Q: How does a nanobody grip a patch where greasy leucines and aromatic rings lie beside charged side chains and exposed backbone? It has to cover the first kind without stranding the second away from water. That is the problem on the growth inhibitor PemK, from an unclassified Desulfovibrio.

Target: MVTFTVGTVVTVPFPFTDQSNAKIRPAIVLSVPGSNDCILCAVTSSSRWGSDSVSIKPENFKDGQLRKQESFALPAKLLTADNKILRRIGKLREEKTKELLAATRSLF

Starting nanobody: QVQLVESGGALVQPGGSLRLSCAASGFIDDIWLVRWYRQAPGKEREWVAGMLINIGITSYEDSVKGRFTISRDDARNTVYLQMNSLKPEDTAVYYCNVLADRSYWGQGTQVTVSS

Structure prediction before any mutation:
Amino acid sequence: MVTFTVGTVVTVPFPFTDQSNAKIRPAIVLSVPGSNDCILCAVTSSSRWGSDSVSIKPENFKDGQLRKQESFALPAKLLTADNKILRRIGKLREEKTKELLAATRSLF
Amino acid sequence: QVQLVESGGALVQPGGSLRLSCAASGFIDDIWLVRWYRQAPGKEREWVAGMLINIGITSYEDSVKGRFTISRDDARNTVYLQMNSLKPEDTAVYYCNVLADRSYWGQGTQVTVSS
Repeated sequence: MVTFTVGTVVTVPFPFTDQSNAKIRPAIVLSVPGSNDCILCAVTSSSRWGSDSVSIKPENFKDGQLRKQESFALPAKLLTADNKILRRIGKLREEKTKELLAATRSLF
Repeated sequence: QVQLVESGGALVQPGGSLRLSCAASGFIDDIWLVRWYRQAPGKEREWVAGMLINIGITSYEDSVKGRFTISRDDARNTVYLQMNSLKPEDTAVYYCNVLADRSYWGQGTQVTVSS
């Protein structure tokens, strides 16, 4: 049984269908509300959202990495996903995780 | 250039109700967050309500909780703010904000609550 914690970086098929037409996307676990699901924050390679995004770089990882030298978490783009479709690829350092959580809270 | 258009602002008596609408003048794909703000004369713009589209979570500023409801009609791709039990302090220009590929703002619609 794979256990996810807040700040874990995962891949998720999107859209959440069978895998025949889904694309694999990076995301960050922001909440674990129950035993079967996570709330994820979407990650993109595009810098076009500026201050509406949170920069993720290699130094921000406790372990693992993303392909790109810089990626952007989108604090407003939250998804619920079944744990069974997630694959762990790393973990963010605590300070970056806190930054991302704060950015999500500030949306309101 | 796509713009948001708010409508439904009016003059109403205290205790009355209004429903504000927010629609895009063109197509906006993959909307993540919708917010309503308001700005009273001589004051800074303040957040009123928000909705995280993909997970359906809504949140409200304390003074409007229980009186205002943010909602979305997927079929019409329109966002609403239902305002009940209106008070004079709700008088303001109300703005719709949509976050998608970028941040979009409307021009505002005037709500005036006066006897």

A: The structures here are computed, and each mutation's effect is inferred from those predictions rather than measured. At the start, in CDR1, D30 forms a salt bridge with target K77, W32 lies against target W49, L74, A76 and K77, L33 meets target A76 and L107, and R35 hydrogen-bonds to the target's L107 backbone. Framework W47 and CDR2's L52 and S59 gather around target F108, while I55 covers target L78 and L79. Each candidate is compared with the template, the best design so far.

Q: What does I55->Y do in CDR2?

A: It makes a poorer predicted binder. Isoleucine rests on target L78 and L79, whereas the tyrosine candidate cannot be placed reliably. A larger ring with a polar tip may suit those leucines less well.

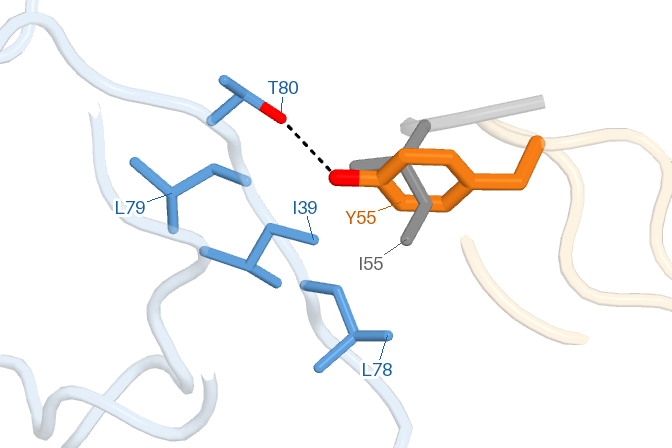
I55->Y near target I39, L78, L79 and T80, with the old side chain gray, the new one orange and target residues blue. Throughout, dashed lines are the polar contacts of just the one model drawn; some don't hold up in repeat predictions, and the text doesn't count them.

Q: And R35->Y in CDR1?

A: That is a far poorer predicted binder. Arginine donates a hydrogen bond to the target's L107 backbone, which a rigid tyrosine probably cannot reproduce, though its placement is uncertain.

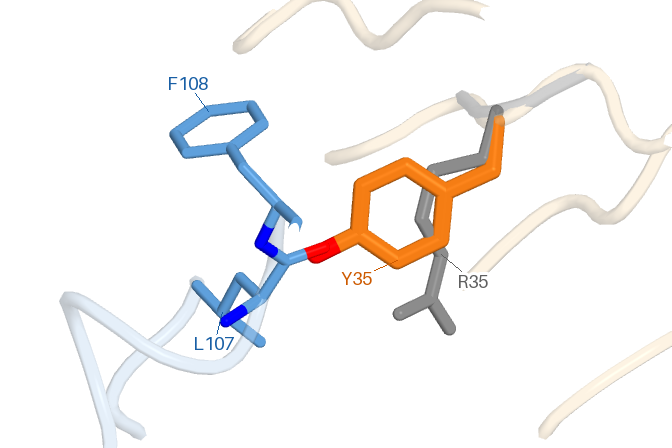
R35->Y, overlaid on the template's pose, with target L107 and F108.

Q: What about N54->T in CDR2?

A: The candidate is a poorer predicted binder. Asparagine only grazes target L78 and L79, and threonine has no dependable placement, so the contacts do not explain the loss.

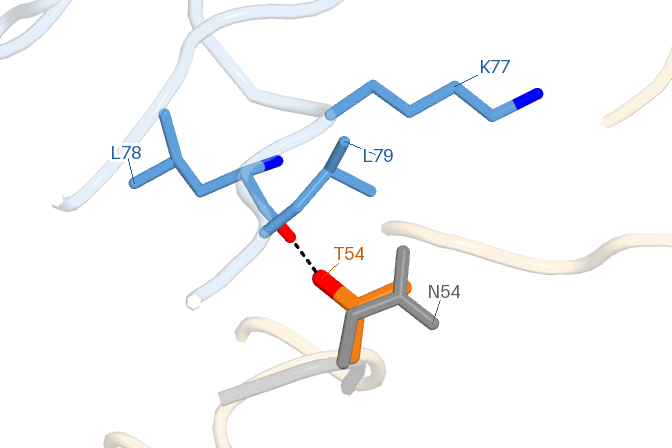
N54->T beside target K77, L78 and L79.

Q: How does S59->W, also in CDR2, fare?

A: It gives a poorer predicted binder. Serine sits against target F108; with tryptophan, no clear arrangement emerges. The broad, rigid ring may be hard to accommodate there.

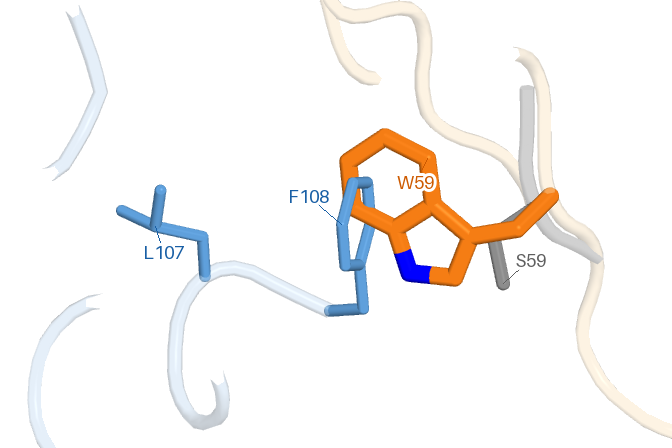
S59->W, superimposed on the template's pose, with target L107 and F108.

Q: In CDR3, what comes of L99->R?

A: A far poorer predicted binder, with no trustworthy geometry. Leucine lightly brushes target D52 and A76. Arginine might seem a partner for that aspartate, but partly burying a charge may cost more than pairing returns.

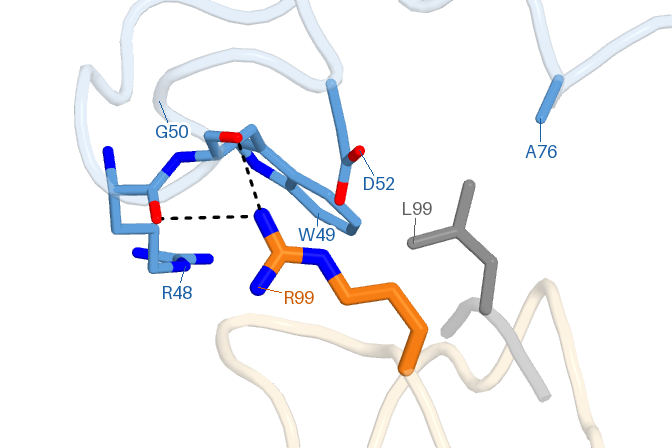
L99->R among target R48, W49, G50, D52 and A76.

Q: What happens with N54->L?

A: It is about as good a predicted binder as the template, which stays. Leucine settles against target L79, where asparagine made only glancing contact, without evident benefit.

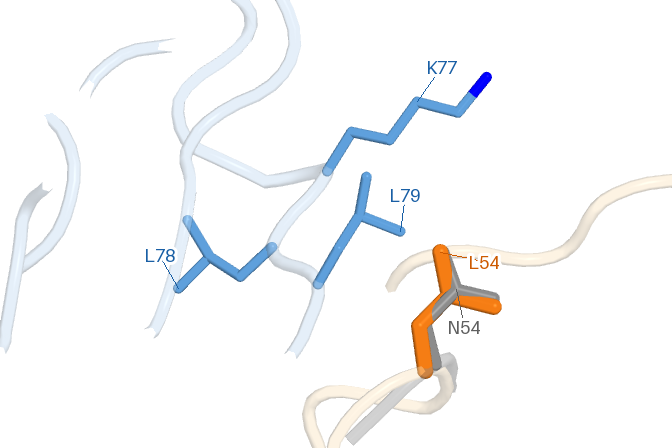
N54->L with target K77, L78 and L79.

Q: And L52->K in CDR2?

A: Lysine makes it a poorer predicted binder. Leucine's contact with target F108 gives way to an uncertain arrangement, plausibly because a charge is unwelcome in these nonpolar surroundings.

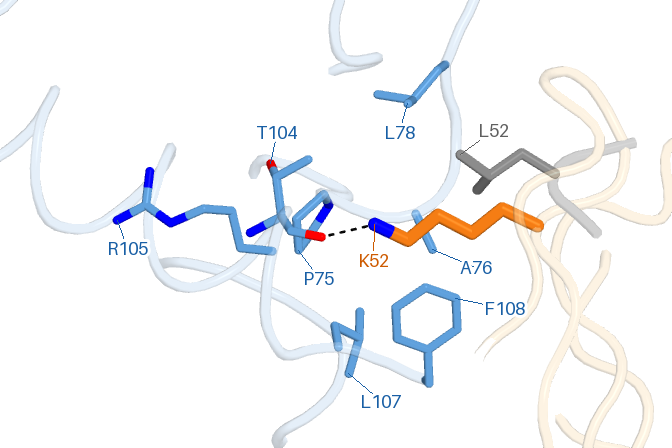
L52->K near target P75, A76, L78, L107 and F108.

Q: What does L52->W do?

A: It too yields a poorer predicted binder, with no reliable replacement for leucine's contact with target F108. Tryptophan is hydrophobic, so its size or shape is the likelier obstacle.

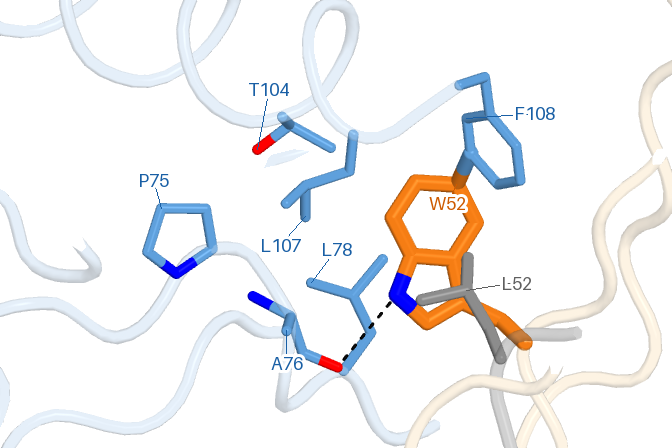
L52->W amid target P75, A76, L78, T104, L107 and F108.

Q: How about L33->T in CDR1?

A: The result is a poorer predicted binder. Leucine spans target A76 and L107. Threonine's position is unresolved, but being shorter and more polar, it probably covers them less well.

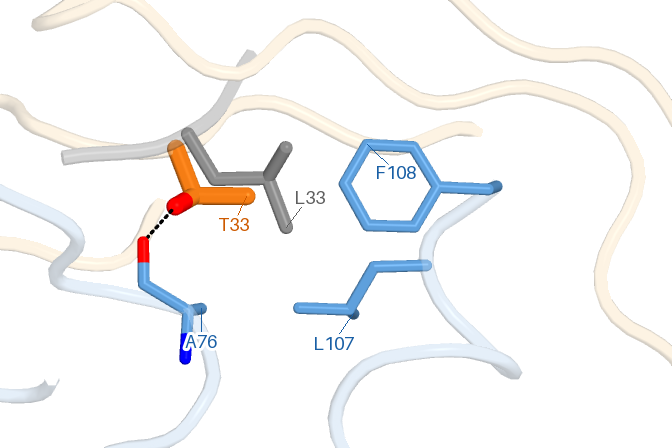
L33->T beside target A76, L107 and F108.

Q: And L99->I?

A: This candidate is a poorer predicted binder and has no settled pose. Leucine's faint contact with target D52 and A76 hardly explains that; perhaps branching next to the backbone disturbs the loop.

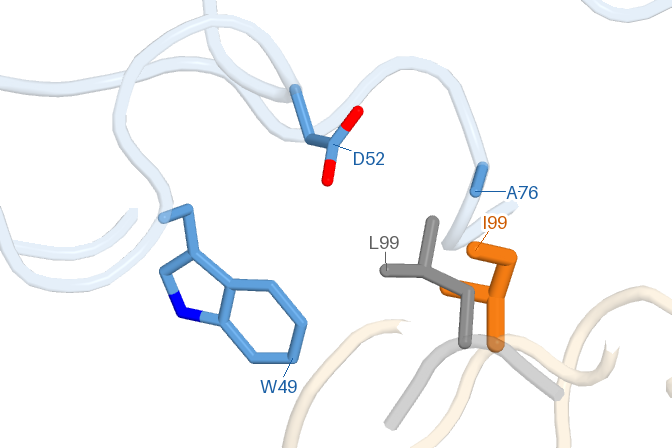
L99->I with target W49, D52 and A76.

Q: What follows from S59->R?

A: A better predicted binder, which becomes the template. Arginine lies against target F108, as serine did. Its flexible chain may fit where tryptophan's ring does not, but no new partner accounts for the gain.

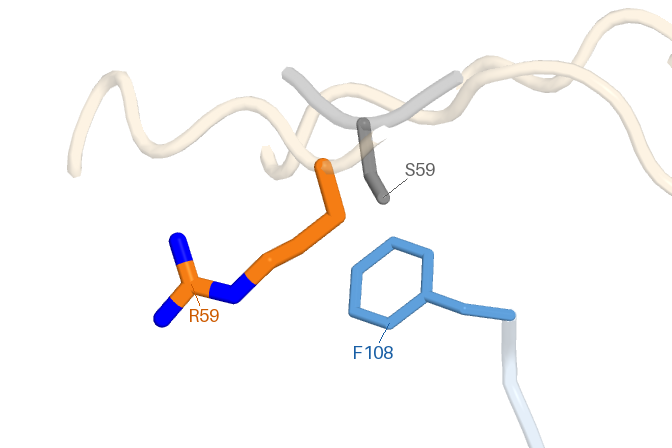
S59->R next to target F108.

Q: What does D30->G do in CDR1?

A: It leaves a far poorer predicted binder, with an uncertain pose. Glycine cannot make aspartate's salt bridge to target K77, which suggests that the pairing matters, although glycine may also loosen the loop.

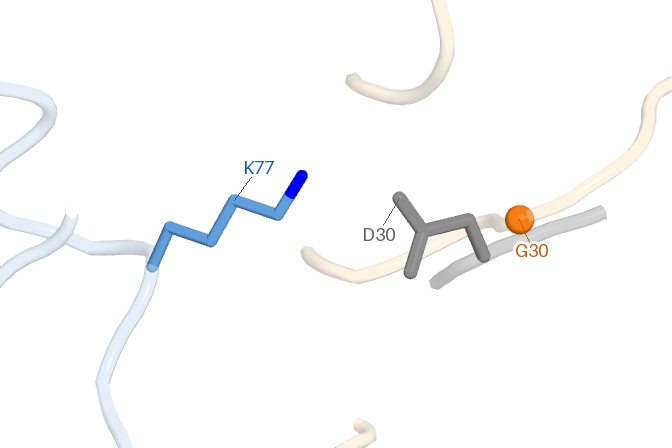
D30->G opposite target K77.

Q: And R35->S?

A: That candidate is a far poorer predicted binder. It cannot be positioned with confidence, and serine is probably too short to reach the target's L107 backbone. With both a small and a bulky replacement losing, arginine's reach and hydrogen bonding look important.

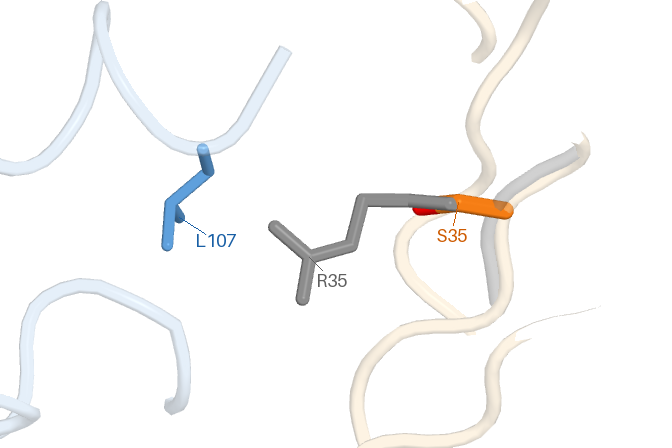
R35->S, overlaid on the template's pose, with target L107.

Q: How does S103->K fare in CDR3?

A: It is a better predicted binder and is carried forward alongside R59. Serine has no consistent contact with the target, while lysine forms a salt bridge with target D52. Its length and positive charge apparently bring that acid within reach.

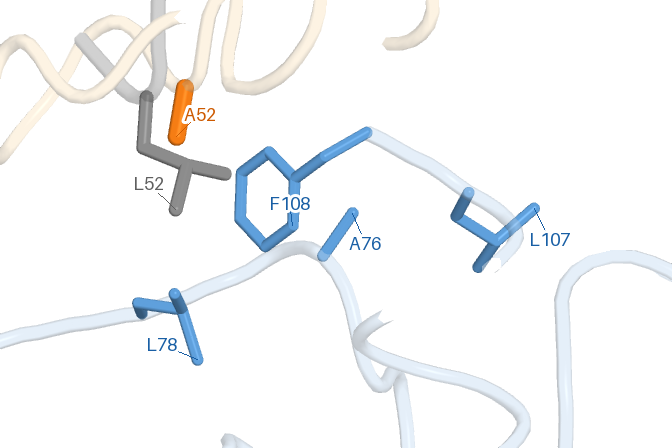
S103->K near target D52.

Q: What does N54->L do on this template?

A: The two are comparable predicted binders, so asparagine stays. A passing touch on target L78 becomes leucine packing against target L79. Again, an added contact need not improve a design.

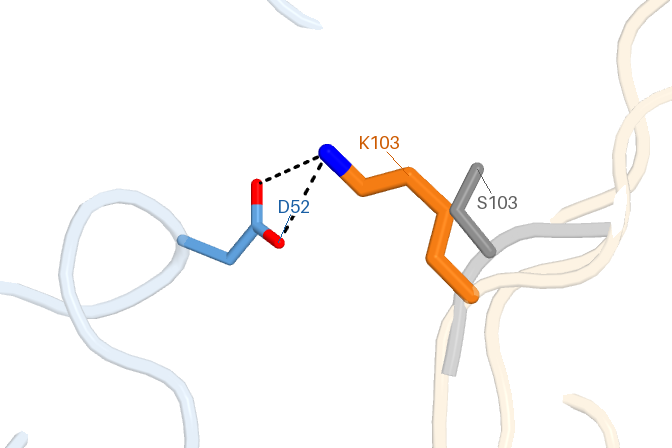
N54->L alongside target K77, L78 and L79.

Q: What about L99->F?

A: Phenylalanine gives a better predicted binder and joins the template. Where leucine skimmed target D52 and A76, the ring presses on both and on target W49. Binder K103 now also packs against target D52. A flat, uncharged ring seems to fill this space as leucine, isoleucine and arginine do not, although the latter two come from an earlier template.

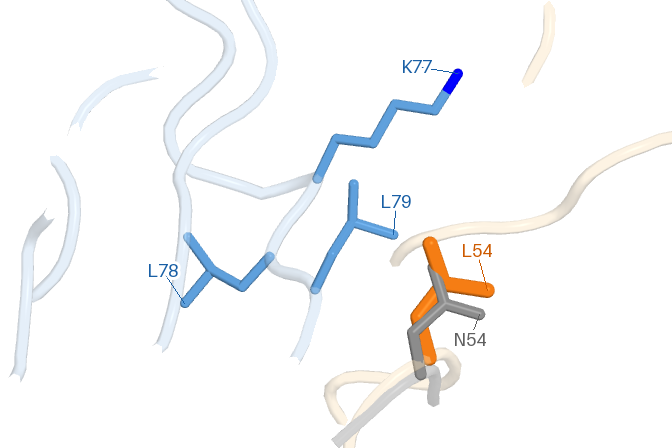
L99->F with target W49, D52 and A76.

Q: And L52->Y?

A: It is a better predicted binder, and the new template. Tyrosine keeps leucine's contacts with target L78 and F108, adds target A76 and L107, and hydrogen-bonds to the target's P75 backbone. Binder R35 gains contact with target F108, while binder F99 trades target W49 for L107. Tyrosine plausibly combines a ring that fits with a well-placed hydroxyl, a pairing that lysine, tryptophan and alanine lack.

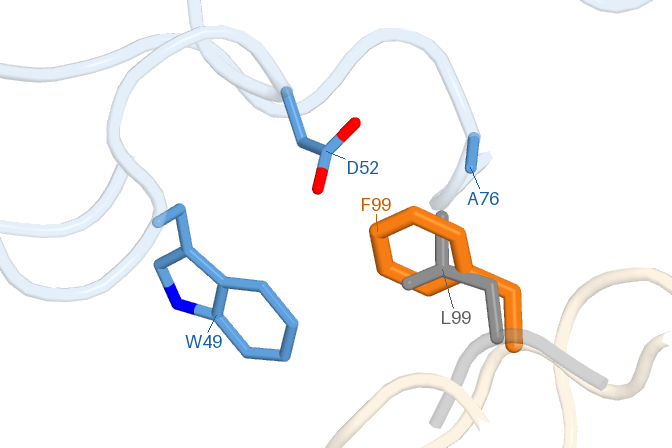
Q: Alanine has not come up. What does L52->A do on the template carrying only S59->R, before S103->K?

A: It is a far poorer predicted binder, has no reliable pose and is not kept. Leucine there touches target A76, L78 and F108, so alanine's lone methyl probably leaves a gap.

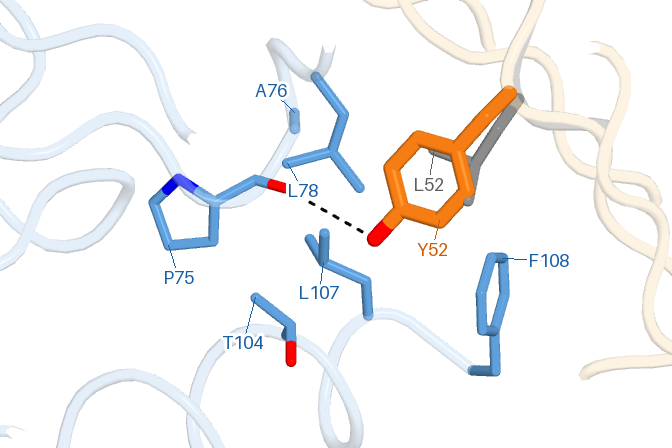
L52->Y among target P75, A76, L78, T104, L107 and F108.

Q: On the template with Y52, what does the reversal R59->S do?

A: It gives an about equally good predicted binder, so R59 stays. Either side chain rests on target F108. Arginine's earlier advantage seems to depend on the rest of the interface.

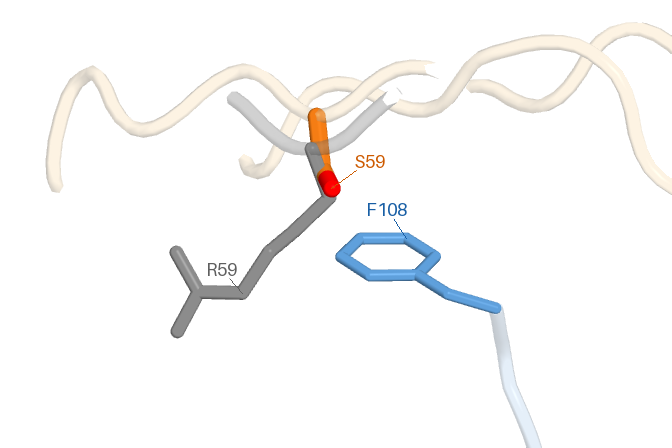
R59->S beside target F108.

Q: Which design is best overall?

A: The one carrying L52->Y, S59->R, L99->F and S103->K. It is a far better predicted binder than the start, with a confidently modelled interface.

Its sequence: QVQLVESGGALVQPGGSLRLSCAASGFIDDIWLVRWYRQAPGKEREWVAGMYINIGITRYEDSVKGRFTISRDDARNTVYLQMNSLKPEDTAVYYCNVFADRKYWGQGTQVTVSS

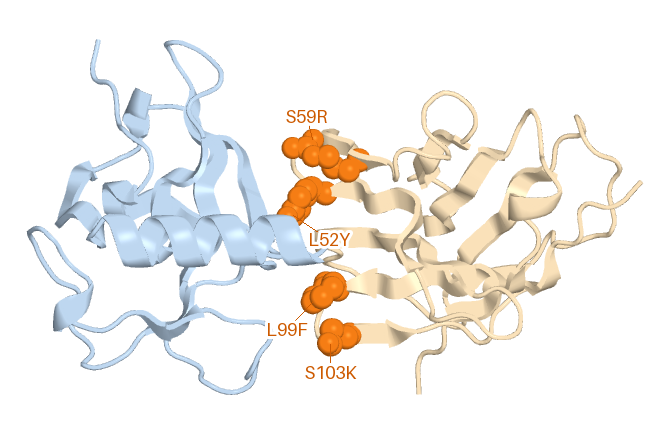
The final complex, with the target pale blue, the binder pale orange and side chains that differ from the start as orange spheres.

Q: What does this target want from a binder?

A: The predictions favor close-fitting nonpolar side chains, secured by specific polar partners. On the binder, that means tyrosine at 52 for the target's P75 backbone and the patch around F108, phenylalanine at 99, and aliphatic L33 and I55. Binder R35 reaches the target's L107 backbone, while D30 and K103 pair with target K77 and D52. Binder W32 and W47 also pack, and D101 makes a backbone hydrogen bond with target R48, but no mutation tests them.

Binder position 59 ultimately accepts serine or arginine, and 54 asparagine or leucine. The predictions disfavor replacing D30 or R35, putting positive charge at 52 or 99, shrinking 52, tryptophan at 52 or 59, tyrosine at 55, threonine at 33 or 54, and isoleucine at 99.